Editing a helical minibinder against an iron-molybdenum cofactor biosynthesis protein

The target was a dinitrogenase iron-molybdenum cofactor biosynthesis domain-containing protein from a Deltaproteobacteria bacterium. Its binding site consisted mostly of loops, with a mix of ring-shaped, polar and charged side chains. The binder, 85 residues long, faced it with its first and third helices. All structures and outcomes here were computed, and none was measured in a laboratory.

Target sequence: MSKIAVPLFEDRVSPHFGTSRTMLLATVDHGAIQNEAIWEVGGNGPMEMARHLVSLGIQFLICGGIHRPYKDWLTRNGITVIENQKGKAKEVIRKWLQDRPSVVDPGPRNGKGEESGKRRKSIDEGRQKEIIR

Starting binder: QSLAEKFLDIFDNAFIKVSELFENIEDDTEKNMKKLRKIRKNLKKTFKKLEKSGVPKEYKEYLRGNMKELEKEFDELEKEIKKLQ

Predicted structure:
């Protein structure tokens, strides 16, 4: 189970992280989107967007262009940045899910420490879905 | 493919080319500078076409923001390439 974010413009991956007006927030499991929500970014600056992604426990940011200082900051804070993506966001996500190694359950059991063997990769029960109109 | 989507693709590709130039910045610096100038010239021409086009206002406003971000990247690239010359 992985938590992902995709900066959007309409239904496409935003050309740039810093200019995004909306963000797709999703959980993925077994190669499929399990839950999703739309976050309206509003007038937030890119650093505030980045801090919010970290606070939400996002593991992967799938985006277009991104200024290197923000990419570096996100990476240092545990977010894997998959940059230079373009096109329809759902198609980009589907391709990314297909191209990932089948790591069935690799995350929490990495060799950094004794993580519990919990089966869920993301928190989706009780998580508030934001459908912003 | 709509006209607005064609402009979006061009801006997507411009950001990708910026990323590629950063990755290869230590290659032939004169070649990299020529590539950068060509990208800037072509994008400026594209942006003028966008502004004159019938694309909806919200797309133009959004892509003006992206143009601003690309100009920042171009300035940074030029600075970095000149450091290596």
């Amino acid at each position: 189970m992985s938590k992902i974010a995709v900066p959007l413009f309409e239904d496409r991956v935003s050309p740039h992280f810093g200019t995004s007006r909306t963000m797709l927030l999703a959980t993925v499991d077994h190669g499929a989107i399990q839950n999703e929500a739309i976050w309206e970014v509003g007038g937030n600056g890119p650093m505030e967007m980045a801090r919010h992604l970290v606070s939400l426990g996002i593991q992967f940011l799938i985006c277009g262009g991104i200024h290197r200082p923000y990419k570096d900051w996100l990476t240092r804070n545990g977010i894997t940045v998959i940059e230079n993506q373009k096109g329809k966001a759902k198609e980009v996500i589907r391709k990314w899910l297909q191209d990932r190694p089948s790591v069935v359950d690799p995350g929490p059991r990495n060799g950094k420490g004794e993580e519990s063997g919990k089966r869920r990769k993301s928190i989706d029960e009780g998580r508030q879905k934001e459908i912003i109109r | 493919q709509s006209l607005a989507e064609k402009f979006l693709d061009i801006f997507d590709n411009a950001f990708i080319k910026v990323s590629e130039l950063f990755e290869n910045i230590e290659d032939d610096t004169e070649k990299n500078m020529k590539k950068l100038r060509k990208i800037r010239k072509n994008l400026k021409k594209t942006f003028k076409k966008l502004e004159k086009s019938g694309v909806p206002k919200e797309y133009k406003e959004y892509l003006r923001g992206n143009m601003k971000e690309l100009e920042k990247e171009f300035d940074e690239l030029e600075k970095e390439i000149k450091k290596l010359q």

Each mutant was built from and compared with the working design, the best binder up to that point. Edits always refer to the binder.

E58Y/Y62D/N66S changed helix 3, where E58 lay near the like-charged target E10, N66 hydrogen-bonded to target T19, and Y62 touched target F9, S14, P15 and T19. The predicted effect was strongly negative, with no reliable placement of the binder. Replacing a well-packed ring with a small acid probably hurt, though the edits were not separated.

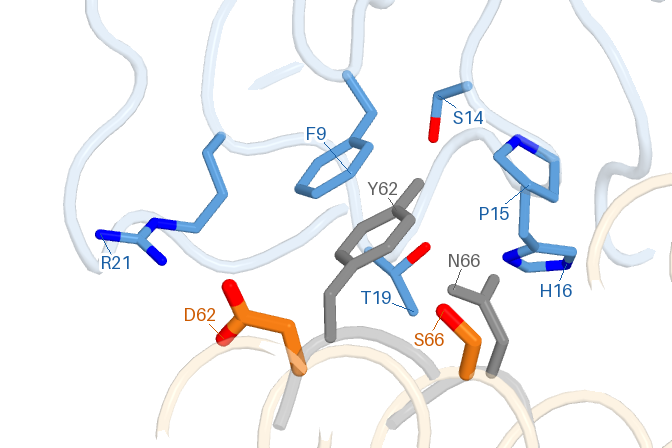
Y62D and N66S overlaid on the earlier pose near target F9, P15 and T19, with old side chains gray, new ones orange and target residues blue. Dashes in these pictures mark polar contacts in a single prediction; the discussion ignores those that don't recur across predictions.

In N13I/Y59W/E73R, the original residues had hydrogen-bonded to target K86, E10 and H67, respectively. This mutant ranked far lower, and its position on the target was uncertain. Isoleucine cannot hydrogen-bond through its side chain and arginine reverses a charge, so several causes were plausible.

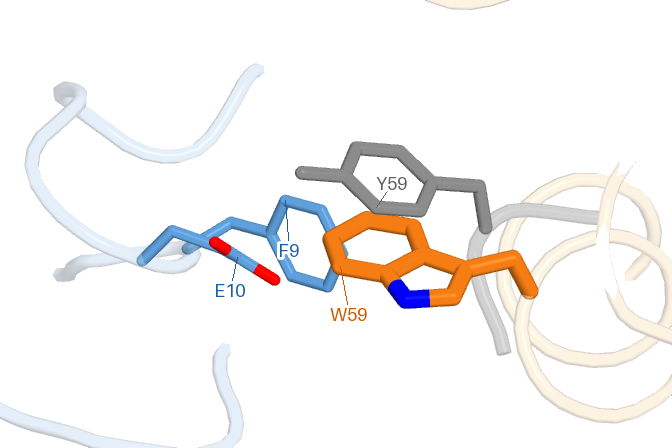
Y59W overlaid on the earlier pose beside target F9 and E10.

S19D replaced a helix 1 serine that hydrogen-bonded to target N84. It was predicted to destabilize the complex severely, leaving no trustworthy arrangement. The new negative charge may have been repelled by nearby target E83.

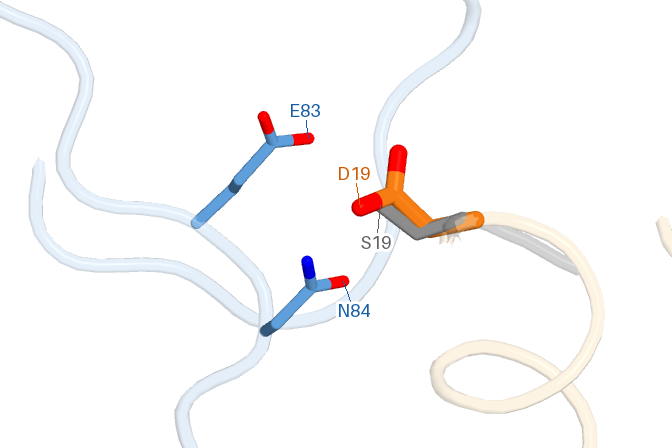
S19D overlaid on the earlier pose beside target E83 and N84.

D9E lengthened the helix 1 acid that formed a salt bridge with target R12. The edit was predicted to impair binding greatly, and the binder found no settled position. Since the charge was unchanged, the site may depend on aspartate's shorter reach.

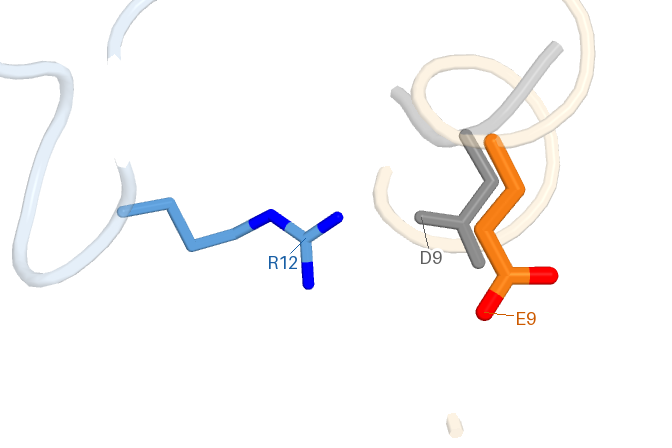
D9E overlaid on the earlier pose beside target R12.

L43M altered a helix 2 residue with no lasting contact with the target. The predicted effect was positive, and this mutant became the working design. M43 also stayed off the interface, but binder N66, E69 and E73 gained contacts with target P15, T19 and H16, respectively, and binder E58 no longer lay close to target E10. Repacking within the binder may have adjusted helix 3.

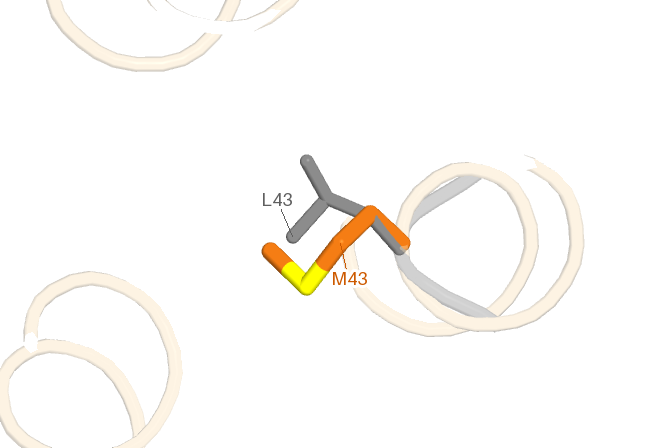
L43M with the old binder overlaid on the new pose and no target residue close enough to draw.

D12S/E69Q/K79E came next. In helix 1, D12 had paired with target R12 and rested on target P15 and K86. In helix 3, E69 had touched target H16 and T19 and hydrogen-bonded to H67, while K79 had no steady partner. The combination was predicted to stabilize the complex and became the working design. S12 and Q69 kept the packing but gave up the salt bridge and hydrogen bond, and binder E5 now paired with target R12. That exchange may have suited the arginine, though no edit could be credited alone.

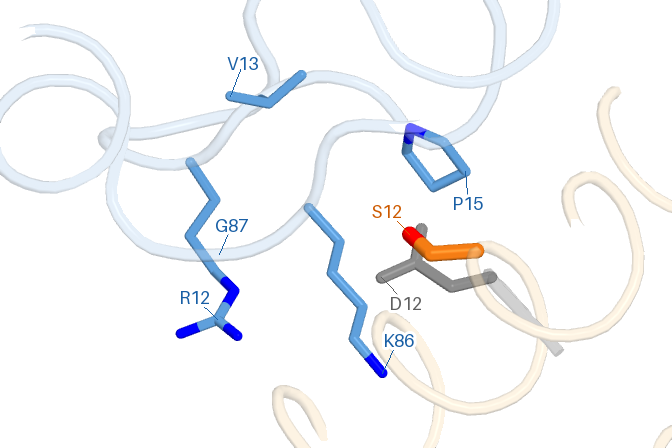
D12S among target R12, P15 and K86.

S12A/S19N/Y62H changed the serine on target P15 and K86, the serine bonded to target N84, and the tyrosine whose contacts now included target R21. It ranked lower. A12 kept its contacts and N19 bonded to target E83 and N84, but H62 retained only target F9 and S14. The smaller ring's reduced coverage was a likely cost.

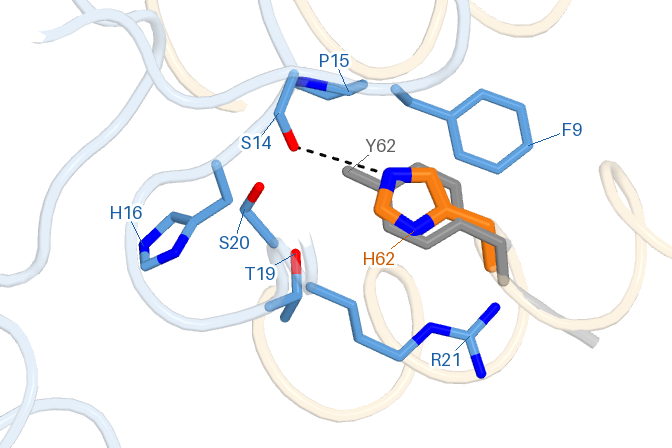
Y62H near target F9, S14, P15, T19 and R21.

In S12F/D27T/E58F, S12 had sat against target P15 and K86, loop residue D27 had no regular target contact, and E58 only grazed target F9 and R21. The predicted effect was heavily negative, with no dependable binding geometry. Phenylalanine may have been too bulky at position 12, though the other edits could have contributed.

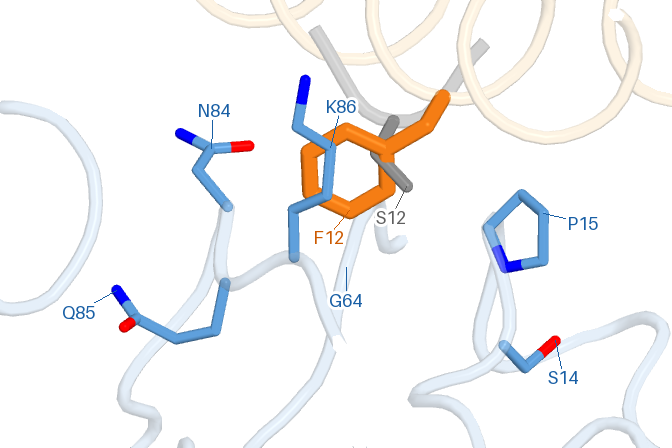
S12F near target P15, N84 and K86.

N13D put a charge on the helix 1 residue that hydrogen-bonded to target K86. Predicted binding was essentially unchanged, so the working design stood. D13 formed a salt bridge with the lysine, perhaps worth little more than the hydrogen bond once the cost of shedding water was paid.

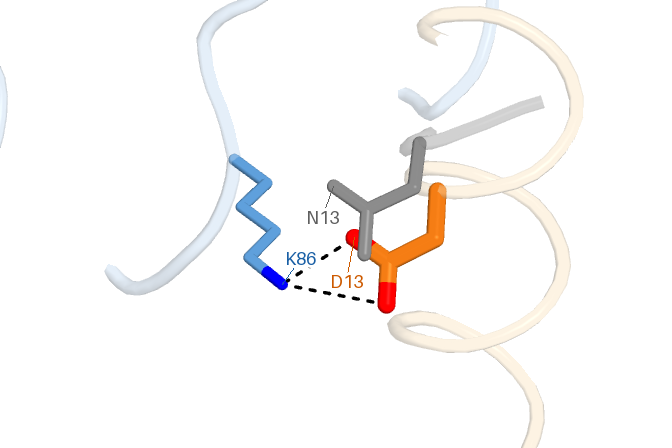
N13D beside target K86.

S19R again replaced the binder's partner for target N84. It was predicted to impair binding. R19 formed a salt bridge with target E83 but lost the bond to N84. Together with S19D, this suggested that a small neutral side chain fitted better than either charge.

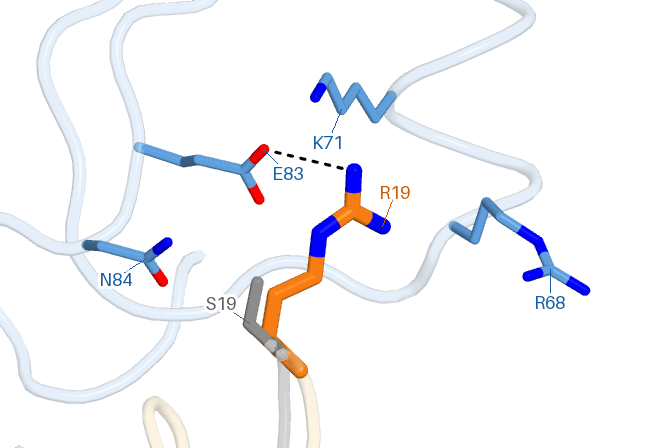
S19R near target R68, E83 and N84.

S12A/E73P/E76P changed the serine on target P15 and K86 and two helix 3 glutamates, which hydrogen-bonded to target H16 and H67, respectively. The mutant was predicted to destabilize the complex. A12 packed as before, P76 touched target R68, and binder F74 reached target H67 and R68, but the glutamates' hydrogen bonds were gone. The prolines probably also distorted the helix.

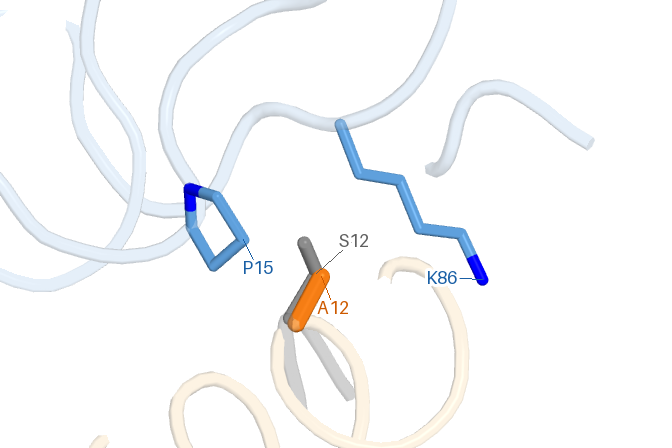
S12A beside target P15 and K86.

F22M replaced a helix 1 ring that by now only brushed target R68. It ranked about level and was not kept. M22 made no persistent contact, suggesting that this edge position contributed little.

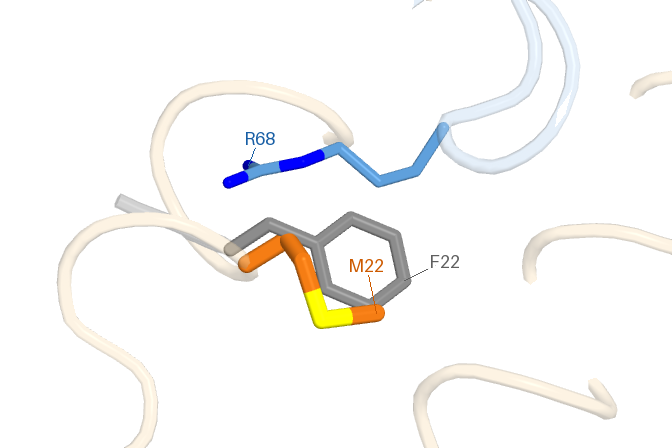
F22M near target R68.

N24F changed a helix 1 residue with no stable target partner. The predicted effect was neutral, and the edit was dropped. F24 found no partner either, so its added hydrophobic surface apparently went unused.

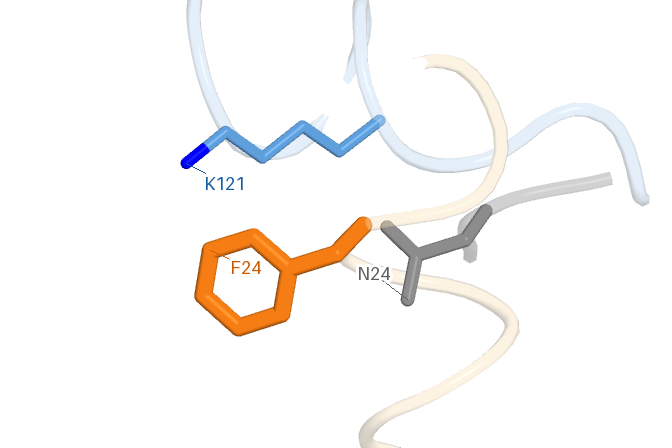
N24F with target K121.

L8N/D9G/F15L altered helix 1, where L8 lay on target F9 and P15, D9 paired with target R12, and F15 covered target P15 and H16. It ranked much lower and could not be placed with confidence. The likely cause was some combination of reduced nonpolar packing, a missing salt bridge and glycine's tendency to loosen helices.

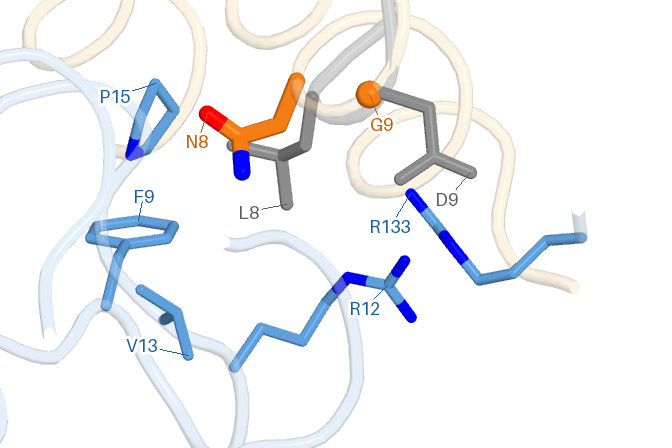
L8N and D9G overlaid on the earlier pose near target F9, R12 and P15.

In S19Y/Q69H/E76Y, S19 had bonded to target N84, Q69 had lain against target H16 and T19, and E76 had bonded to target H67. The predicted effect was negative. Y19 reached target H16, G65 and I66 instead of N84, H69 touched target G18 and T19, and Y76 lost contact. Binder E73 switched its hydrogen bond from target H16 to H67. The large ring at position 19 may have disturbed the fit around these histidines.

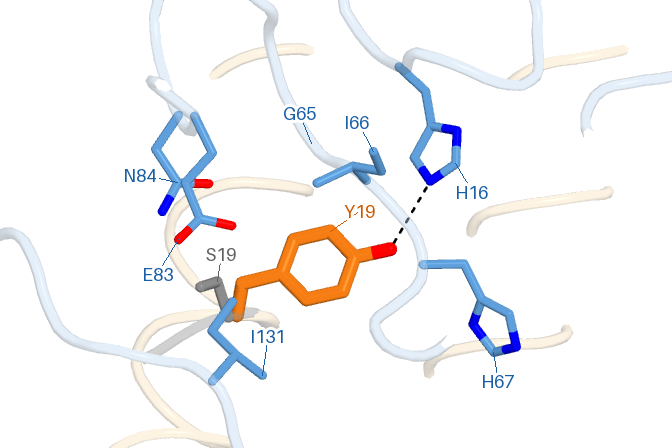
S19Y near target H16, G65, I66 and N84.

N13M/F15Y/Y62W replaced the binder's partner for target K86 and enlarged two rings that flanked target P15. It was predicted to impair binding sharply, and no convincing pose emerged. Crowding around the proline or loss of the lysine's hydrogen bond could explain this.

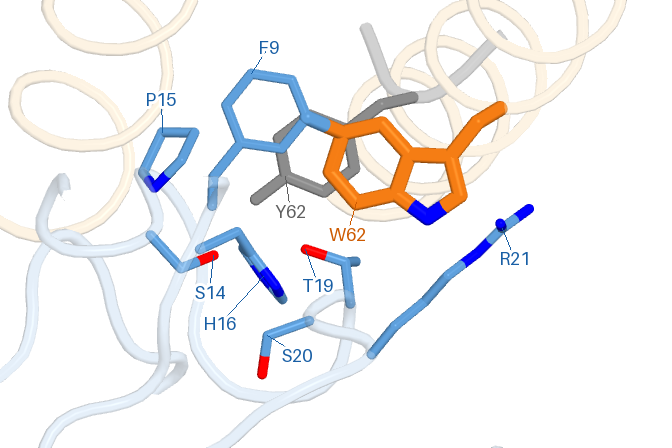
Y62W near target F9, P15, T19 and R21.

S12N/E76Y/E80S changed the serine against target P15 and K86, the glutamate bonded to target H67, and a helix 3 residue off the interface. It ranked about the same and was not adopted. N12 preserved the serine's contacts, and Y76 this time packed on target H67 and P69. Gains and losses elsewhere may have balanced, and both positions appeared to allow some variety.

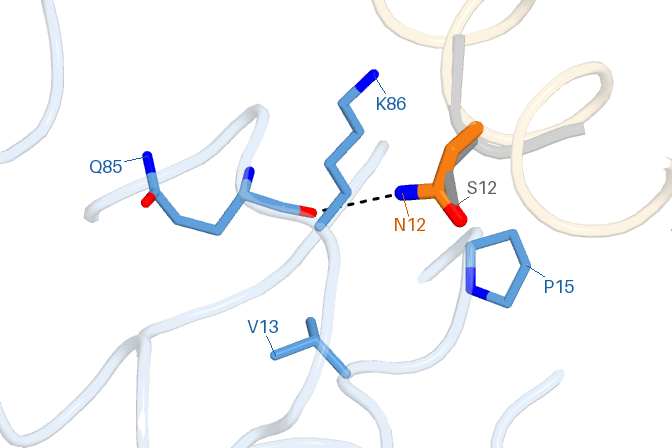
S12N near target P15, Q85 and K86.

The best design overall carried D12S/L43M/E69Q/K79E. It ranked higher than the starting binder, and its interface was predicted with confidence.

Final binder: QSLAEKFLDIFSNAFIKVSELFENIEDDTEKNMKKLRKIRKNMKKTFKKLEKSGVPKEYKEYLRGNMKQLEKEFDELEEEIKKLQ

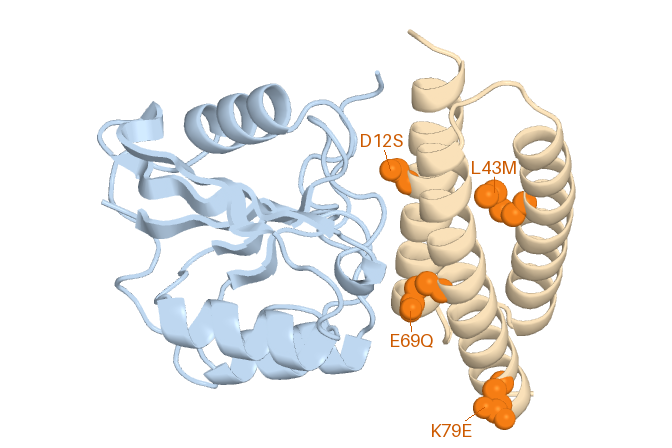
The final complex, with the target pale blue, the binder pale orange and side chains that differ from the start as orange spheres.

The predictions favor a binder that covers target F9, P15 and H16 with nonpolar and aromatic side chains, supplied here by binder L8, F11, F15, Y59 and Y62, with Y62 also hydrogen-bonding to target S14 and T19. Mutants that shrank or enlarged these residues ranked lower, although each carried other edits too.

Around that patch, the predictions favor well-fitted polar groups: binder D9 and E5 for target R12, asparagine or aspartate at binder position 13 for target K86, and binder S19 for target N84. Serine or asparagine appeared to suit binder position 12, while binder N66, Q69, E73 and E76 met target T19, H16 and H67. Away from the interface, methionine was preferred to leucine at binder position 43. The clearest things to avoid are the longer acid at binder position 9 and a charge at 19. With less certainty, the predictions also disfavor bulky rings at binder positions 12 and 19, and prolines in helix 3.